# Shaping a nanobody to a helical face of a PIN family toxin

The surface this nanobody covers is built from helical stretches of its target and the loop that joins them, with charged side chains scattered among nonpolar ones. The target is a putative bacterial toxin-antitoxin system toxin component of the PIN family.

Target sequence: MPTLRRVVFDTNVLISAYLWPGMPRTALDMTRSGRIILVSAQPAIEEFVRVLGYRKFGLSPQEIAPLVDDLMSLSTIVHPRHTVDVVTRDPTDNLFLEIALQGKCSMLVSGDRHLLDLRRYRRTRILTPAAFVRSFSPHYS

Starting nanobody: QVQLVESGGGLVQAGGSLRLSCAASGFSEDLLIVAWYRQAPGKEREWVAAILVQPGTTKYADSVKGRFTISRDNAKNTVYLQMNSLKPEDTAVYYCYVFTGVHYWGQGTQVTVSA

Structure prediction before any mutation:
Amino acid sequence: MPTLRRVVFDTNVLISAYLWPGMPRTALDMTRSGRIILVSAQPAIEEFVRVLGYRKFGLSPQEIAPLVDDLMSLSTIVHPRHTVDVVTRDPTDNLFLEIALQGKCSMLVSGDRHLLDLRRYRRTRILTPAAFVRSFSPHYS
Amino acid sequence: QVQLVESGGGLVQAGGSLRLSCAASGFSEDLLIVAWYRQAPGKEREWVAAILVQPGTTKYADSVKGRFTISRDNAKNTVYLQMNSLKPEDTAVYYCYVFTGVHYWGQGTQVTVSA
């Protein structure tokens, strides 16, 4: 049987998926259905918590913890080795490329222009949430 | 073995101050959130103050903002709650809470604020 695809989502895709309807949420729901394997790492979880804590989101710790709990329960955790330095002076973008490498991910889902401009890193395609969802949709017109 | 041990509770008059401590030990995981919750008799447990450990962002419930201060001593693995201008409505059992992906609770310490 074919193995499930292994995918990493960047922080902004995860934030958008948890906070609003849209293509990021649709992409995340595919991990809940067991159609893909979501890969993450401790530094990415810490980044997710940090960004959820931004004042503009107005979230209490009681609201943040369940979102983090859900993300951790959905995710296979890998341990980045800090070997990637492809996006100059952007440790967060390099983190997600490292997670993709260590997790043997076929796809990295991002809205970040620096990551998207790469189109691919090693065996990992870099896609928007919309393009990612389309890659699983039937072709009808 | 993870342990959270609260101390510093007691009886105080309205307008007074108390400092709660929570000694945290036995964690091998990275801490994501540290917090204080409280529960008054007949009420649901509610959060009071928290630290998002990376980078150390503090958050407060509206009812305690400006009166309570959460802090953490990383060297001693201790979380504090400085409670000033205490009101009878602050009377509750106060619980230390740590989140690592697993939820850890202390056993609580009683704070009683008399009129």
């Amino acid at each position: 049987m074919p193995t499930l695809r292994r995918v990493v989502f960047d922080t902004n895709v995860l934030i958008s998926a948890y906070l609003w309807p849209g293509m990021p949420r649709t992409a995340l729901d595919m991990t809940r259905s067991g159609r893909i394997i979501l890969v993450s790492a401790q530094p990415a979880i810490e980044e997710f918590v940090r960004v959820l804590g931004y004042r503009k989101f107005g979230l209490s710790p009681q609201e943040i913890a369940p979102l983090v709990d859900d993300l951790m329960s959905l995710s296979t955790i890998v341990h980045p080795r800090h070997t990637v330095d492809v996006v100059t002076r952007d440790p967060t973008d390099n983190l997600f490329l490292e997670i993709a490498l260590q997790g043997k991910c076929s796809m990295l889902v991002s809205g970040d222009r620096h990551l998207l401009d790469l189109r691919r890193y090693r065996r990992t395609r870099i896609l928007t949430p919309a393009a990612f969802v389309r890659s699983f949709s039937p072709h009808y017109s | 073995q993870v342990q959270l041990v609260e101390s510093g509770g007691g009886l105080v008059q309205a307008g007074g101050s108390l400092r709660l401590s929570c000694a945290a030990s036995g964690f091998s995981e990275d801490l994501l959130i540290v917090a204080w919750y409280r529960q008054a008799p007949g009420k649901e447990r509610e959060w009071v103050a928290a630290i998002l450990v990376q980078p150390g962002t503090t958050k407060y419930a509206d009812s305690v903002k400006g009166r309570f201060t959460i802090s953490r001593d990383n060297a001693k693995n201790t979380v504090y709650l400085q409670m000033n201008s205490l009101k009878p409505e602050d009377t509750a059992v106060y619980y230390c809470y740590v989140f690592t992906g697993v939820h850890y609770w202390g056993q609580g310490t009683q704070v009683t604020v008399s009129a």

Residues are numbered sequentially along each chain, without an antibody numbering scheme. Every structure and every effect on binding here is computed, not measured.

At the start, the binder's CDR1 lies against target Q42, I45 and A65, while CDR2 spans target residues from E46 to I64. Framework W47 meets the target loop at S60, and CDR3 reaches target A65, V68 and D69. Each variant carries one mutation and is compared with the parent, the best design so far.

## CDR2 and the target's P61 and E46

With A50->I in CDR2, the modelled interface deteriorates severely. The parent's alanine rests against target P61, whereas the isoleucine variant cannot be placed on the target reliably. A likely reading is that the space beside the proline ring takes a methyl group but not a larger side chain. A50 stays.

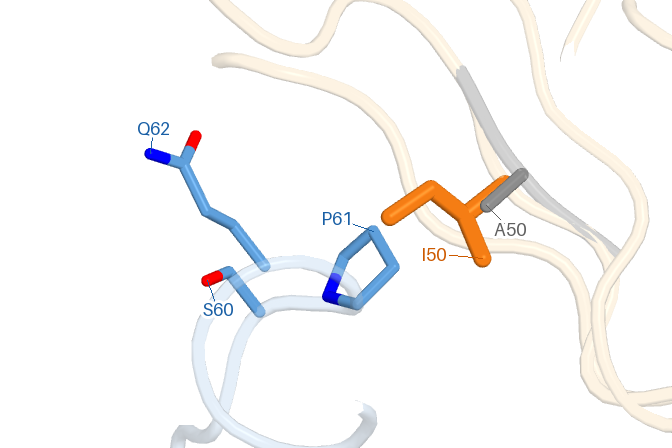
A50->I laid onto the parent's pose near target S60, P61 and Q62, with the old side chain gray, the new one orange and target residues blue. Here and below, any dashes link polar atoms that lie close in one sampled model; a bond that most other predictions lack is treated as absent in the text.

Q54->P, also in CDR2, makes computed binding go up. Proline touches target E46 just as glutamine did, and binder L32 gains a contact with target V49. Because proline restricts the backbone, it may hold the loop in a shape that seats its neighbors better. This variant becomes the parent.

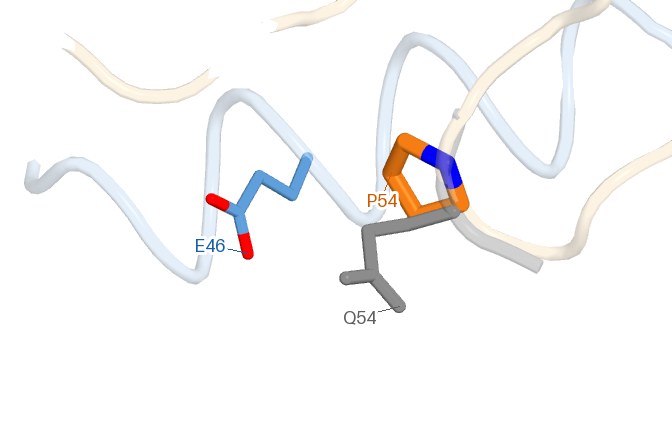
Q54->P beside target E46.

## CDR1 at the acidic edge

The CDR1 mutation D30->P is predicted to be helpful. The aspartate put a negative charge close to target E46, itself negative. Proline is neutral and lies against target Q42, so relief of charge repulsion is a plausible cause. P30 is carried forward with P54.

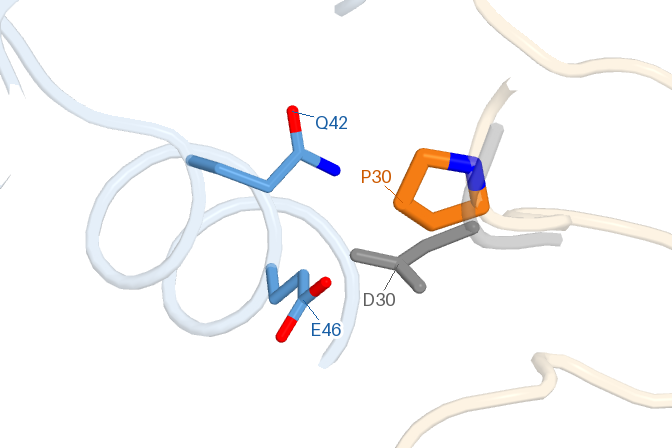
D30->P with target Q42 and E46.

## The target's loop and the helix after it

K59->S in CDR2 sends computed binding sharply down. The lysine lay against target G53 and hydrogen-bonded to the backbone of target G53 and L59. Serine only grazes target P61, and a new contact between binder Y37 and target Q62 does not compensate. Serine can form hydrogen bonds too, but it appears too short to reach these partners, and the parent keeps its lysine.

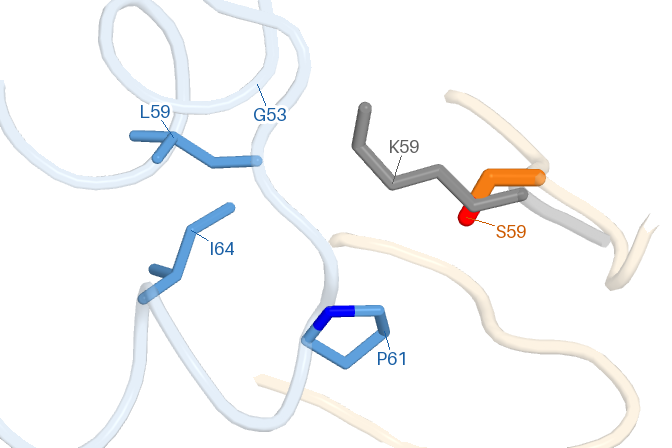
K59->S with target G53, L59, P61 and I64.

After F99->I in CDR3, the nanobody is far less likely to bind, by the model. The phenylalanine covers target A65, V68 and D69, and without it no dependable binding arrangement emerges. Isoleucine is also hydrophobic, which suggests that this patch of helix needs the reach and flat face of the ring. F99 is retained.

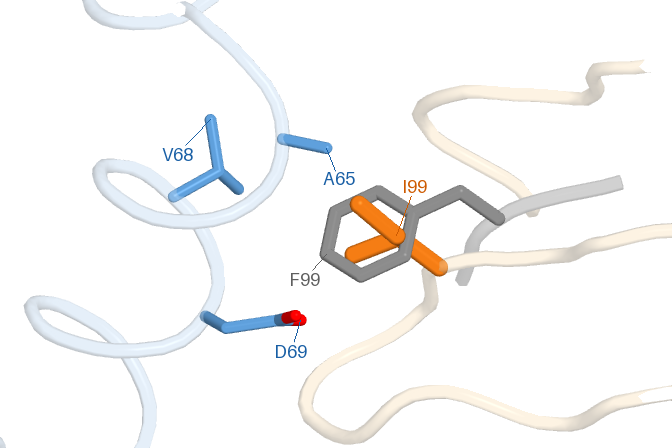
F99->I with target A65, V68 and D69.

I33->T in CDR1 is predicted to be very harmful. The parent's isoleucine sits against target I64 and A65, while the variant's position on the target is uncertain. Threonine keeps the branched shape but is smaller and carries a hydroxyl, probably a poor match for these nonpolar neighbors. The mutation is dropped.

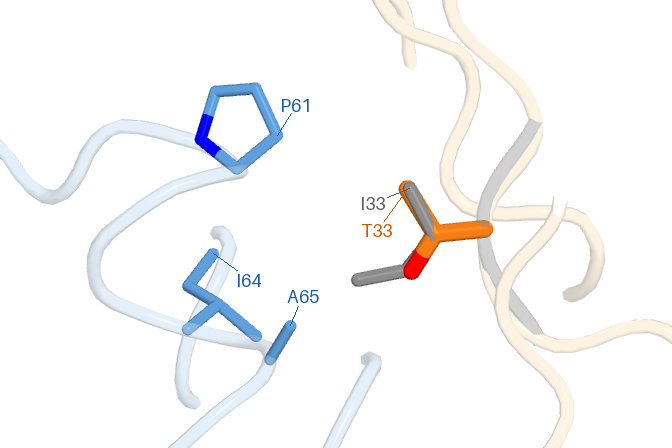
I33->T laid onto the parent's pose, with target P61, I64 and A65.

For L52->F in CDR2, the modelled interface deteriorates greatly. Phenylalanine keeps the leucine's contacts with target G53 and I64 and adds P61, and binder L32 picks up target E46. However, binder I33 leaves target I64 and A65 for P61. The larger ring seems to pull that neighbor off its patch, showing how a local gain can cost something elsewhere. Leucine remains.

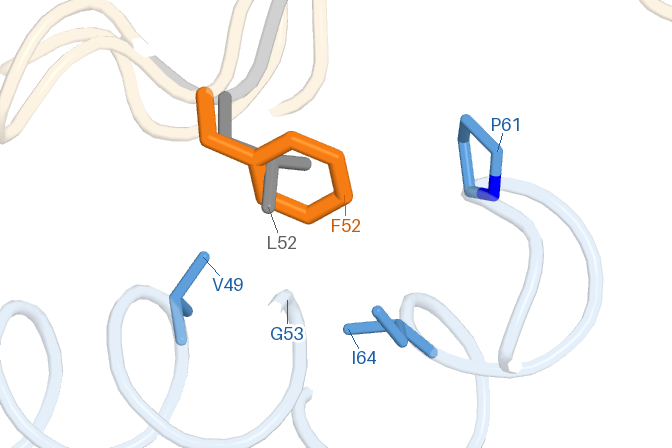
L52->F among target V49, G53, P61 and I64.

## CDR3 near the target's M72

Computed binding goes down with T100->S. This CDR3 threonine only brushes target M72, and serine makes no consistent contact at all. So faint a contact hardly explains the loss, though the missing methyl group might also affect the loop's shape. T100 is kept.

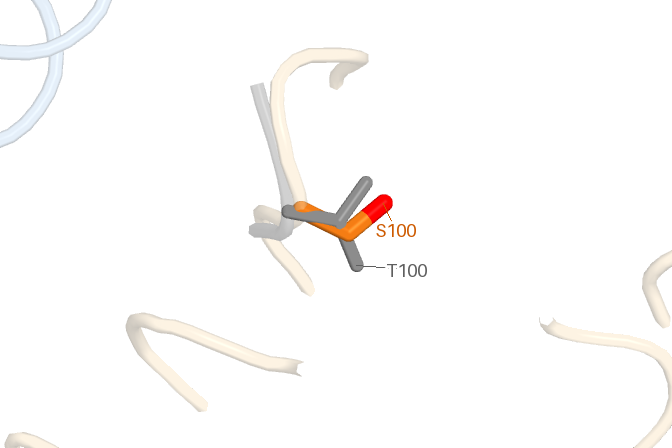
T100->S, with no target residue close enough to be drawn.

Next door, G101->S is predicted to be harmless, with no clear gain. Glycine skims target D69 and M72, while serine rests more fully on M72. The position evidently has room for a small side chain, but the parent is unchanged.

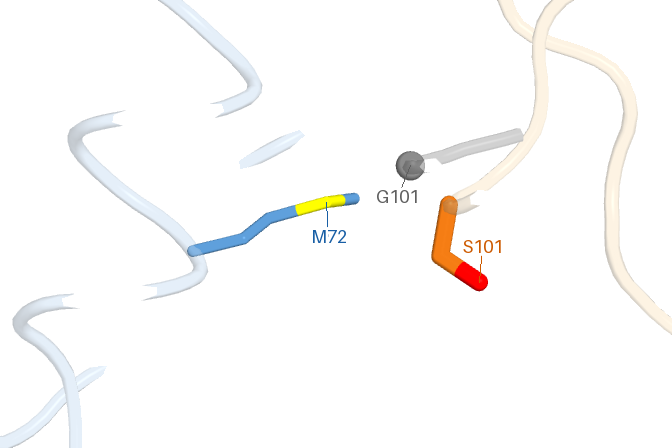
G101->S beside target M72.

## CDR2 at the end of the target's helix

With T57->I in CDR2, the modelled interface improves. Threonine made only glancing contact with target G53, whereas isoleucine lies against target R50, G53 and Y54. Glycine leaves the backbone exposed, and the arginine stem and tyrosine ring offer nonpolar surface, which probably suits the larger hydrophobic side chain.

Contacts also shift nearby. Binder L32 gains target I45 and E46, and binder V53 gains E46. Meanwhile binder I33 and L52 lose target I64, and binder P54 loses E46. This variant, carrying P30, P54 and I57, is the new parent.

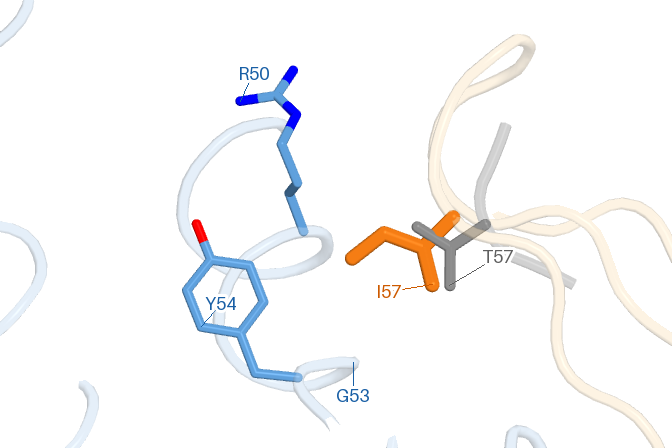
T57->I with target R50, G53 and Y54.

## The base of CDR3

Y97->F leaves the nanobody less likely to bind, by the model. The tyrosine is in marginal contact with target A65, and phenylalanine has no lasting contact. Only a hydroxyl is removed, and the contacts do not show why it matters. Y97 stays.

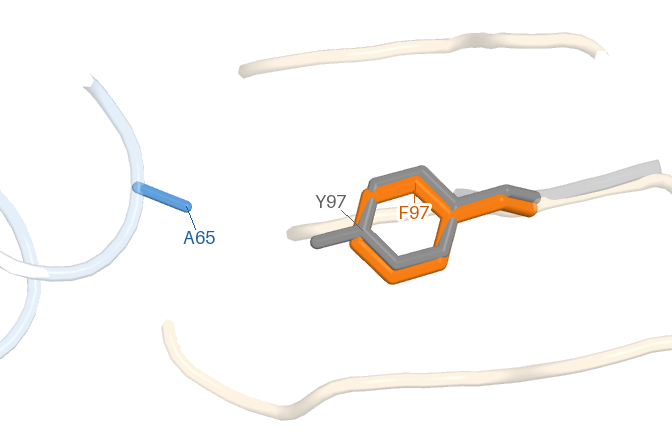
Y97->F near target A65.

## Around the target's E46

V53->H in CDR2 is predicted to be strongly harmful. Valine meets target E46 and V49, but histidine retains only E46, and binder L32 loses target I45. The bulkier, polar ring probably disturbs the hydrophobic packing along this helix, so valine is kept.

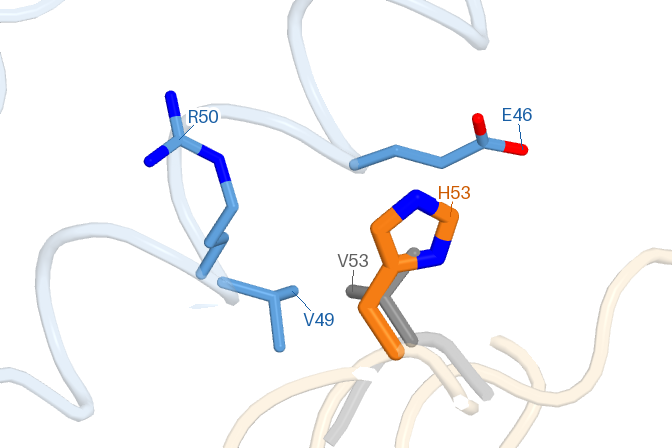
V53->H with target E46, V49 and R50.

P30->H in CDR1 leaves computed binding about level. Histidine preserves the contact with target Q42 and adds a hydrogen bond to target E46. A bond at an exposed edge competes with water and may be worth little. Since histidine does about as well as proline, the earlier gain here more likely came from removing the negative charge than from the proline ring. The parent keeps P30.

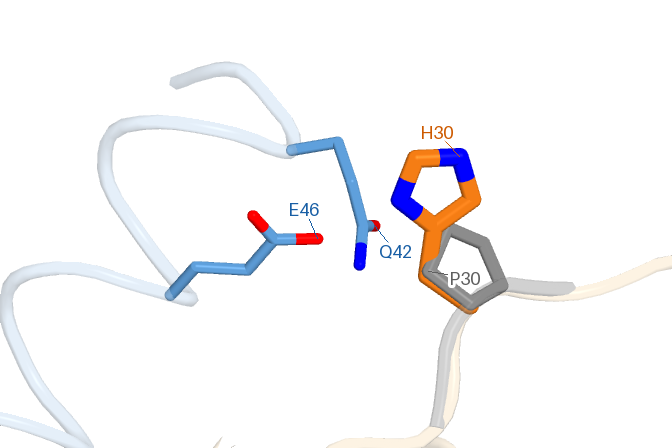
P30->H with target Q42 and E46.

## The surface around the target's P61 and A65

Computed binding drops steeply with I33->Y in CDR1. Isoleucine contacts target A65 in this parent, and the tyrosine variant finds no trustworthy placement. Together with the threonine result, this suggests a site that wants a medium-sized aliphatic side chain, with little tolerance for a change in size or polarity. I33 remains.

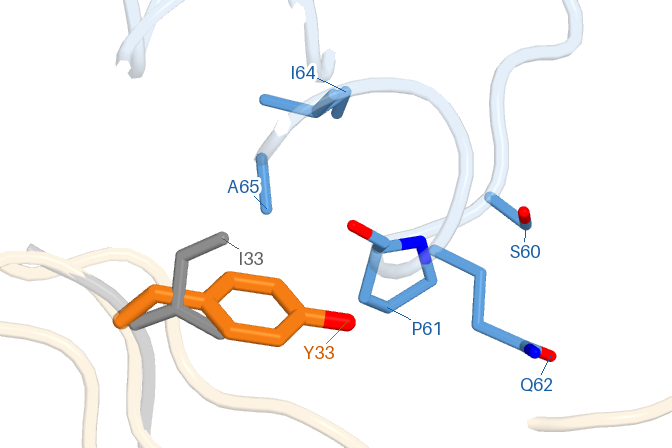
I33->Y laid onto the parent's pose, with target S60, P61, Q62, I64 and A65.

K59->W in CDR2 makes the nanobody much less likely to bind, by the model. The lysine's hydrogen bonds to the backbone of target G53 and L59 disappear, and tryptophan settles against target V49, P61 and I64 as the whole binder shifts. Binder L32 trades target I45 and E46 for M72, binder P30 leaves target Q42, and binder Y37 bonds to the backbone of target Q62. Both replacements tried here lose the lysine's bonds, which suggests that those bonds help fix the binder in place. K59 is retained.

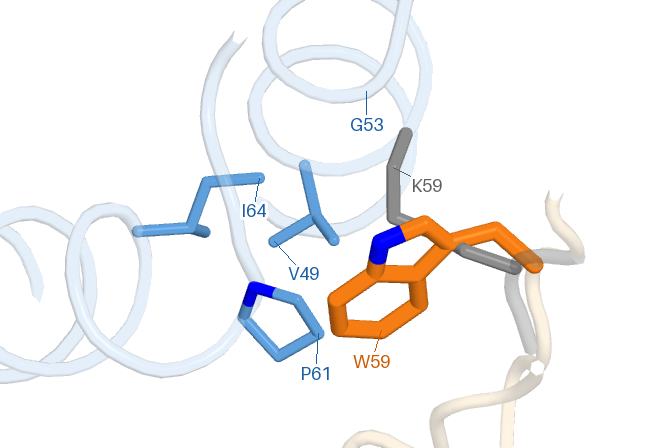
K59->W with the old binder laid onto the new pose, showing target V49, G53, P61 and I64.

The modelled interface deteriorates drastically with A50->L in CDR2. The alanine's contact with target P61 gives way to a complex the model cannot place with confidence. Leucine branches differently from isoleucine yet fares similarly, pointing to size as the probable problem. Alanine stays.

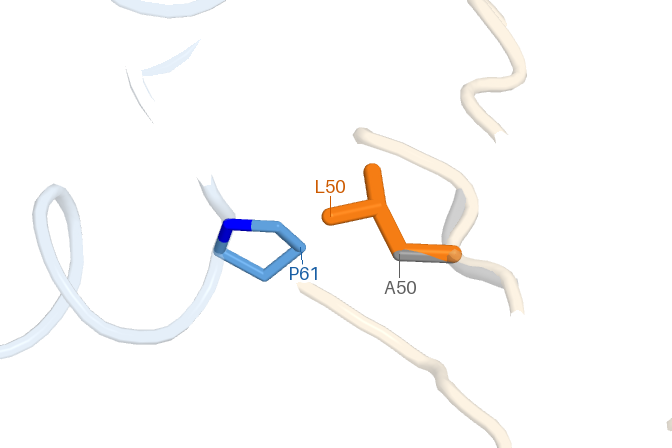
A50->L laid onto the parent's pose, beside target P61.

## What this surface asks of a binder

The best design combines D30->P, Q54->P and T57->I. Its computed binding is far above that of the starting nanobody, and its interface is predicted with confidence.

Final nanobody: QVQLVESGGGLVQAGGSLRLSCAASGFSEPLLIVAWYRQAPGKEREWVAAILVPPGITKYADSVKGRFTISRDNAKNTVYLQMNSLKPEDTAVYYCYVFTGVHYWGQGTQVTVSA

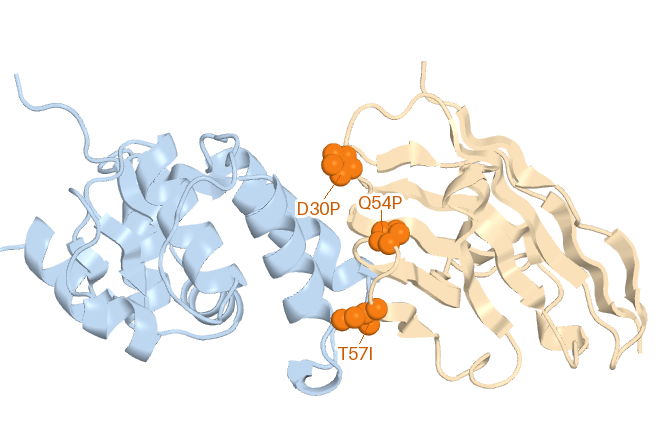
The whole final complex, with the target pale blue, the binder pale orange and the side chains that differ from the start as orange spheres.

The predictions favor a closely fitted, largely hydrophobic binder surface with well-placed polar anchors. On the binder, they favor a small A50 against target P61, an aliphatic I33 against target A65, and an aromatic F99 across target A65, V68 and D69. Binder K59 supplies the long hydrogen-bond donor that reaches the backbone of target G53 and L59.

Along the other helix, they favor a compact nonpolar V53 against target E46 and V49, a hydrophobic I57 over target R50, G53 and Y54, proline at binder position 54, and proline or histidine at binder position 30. Binder L32 covers target I45, E46 and V49, binder W47 meets target S60 and P61, and binder H103 hydrogen-bonds to target D69, though none of these was mutated.

The predictions argue against a negative charge at binder position 30, extra bulk at 33, 50, 52 or 53, and the smaller side chains tried at 33, 59 and 99. They also favor leaving binder Y97 and T100 alone, despite their faint contacts. On this surface, an added contact is no assurance of better computed binding, especially when it displaces existing ones.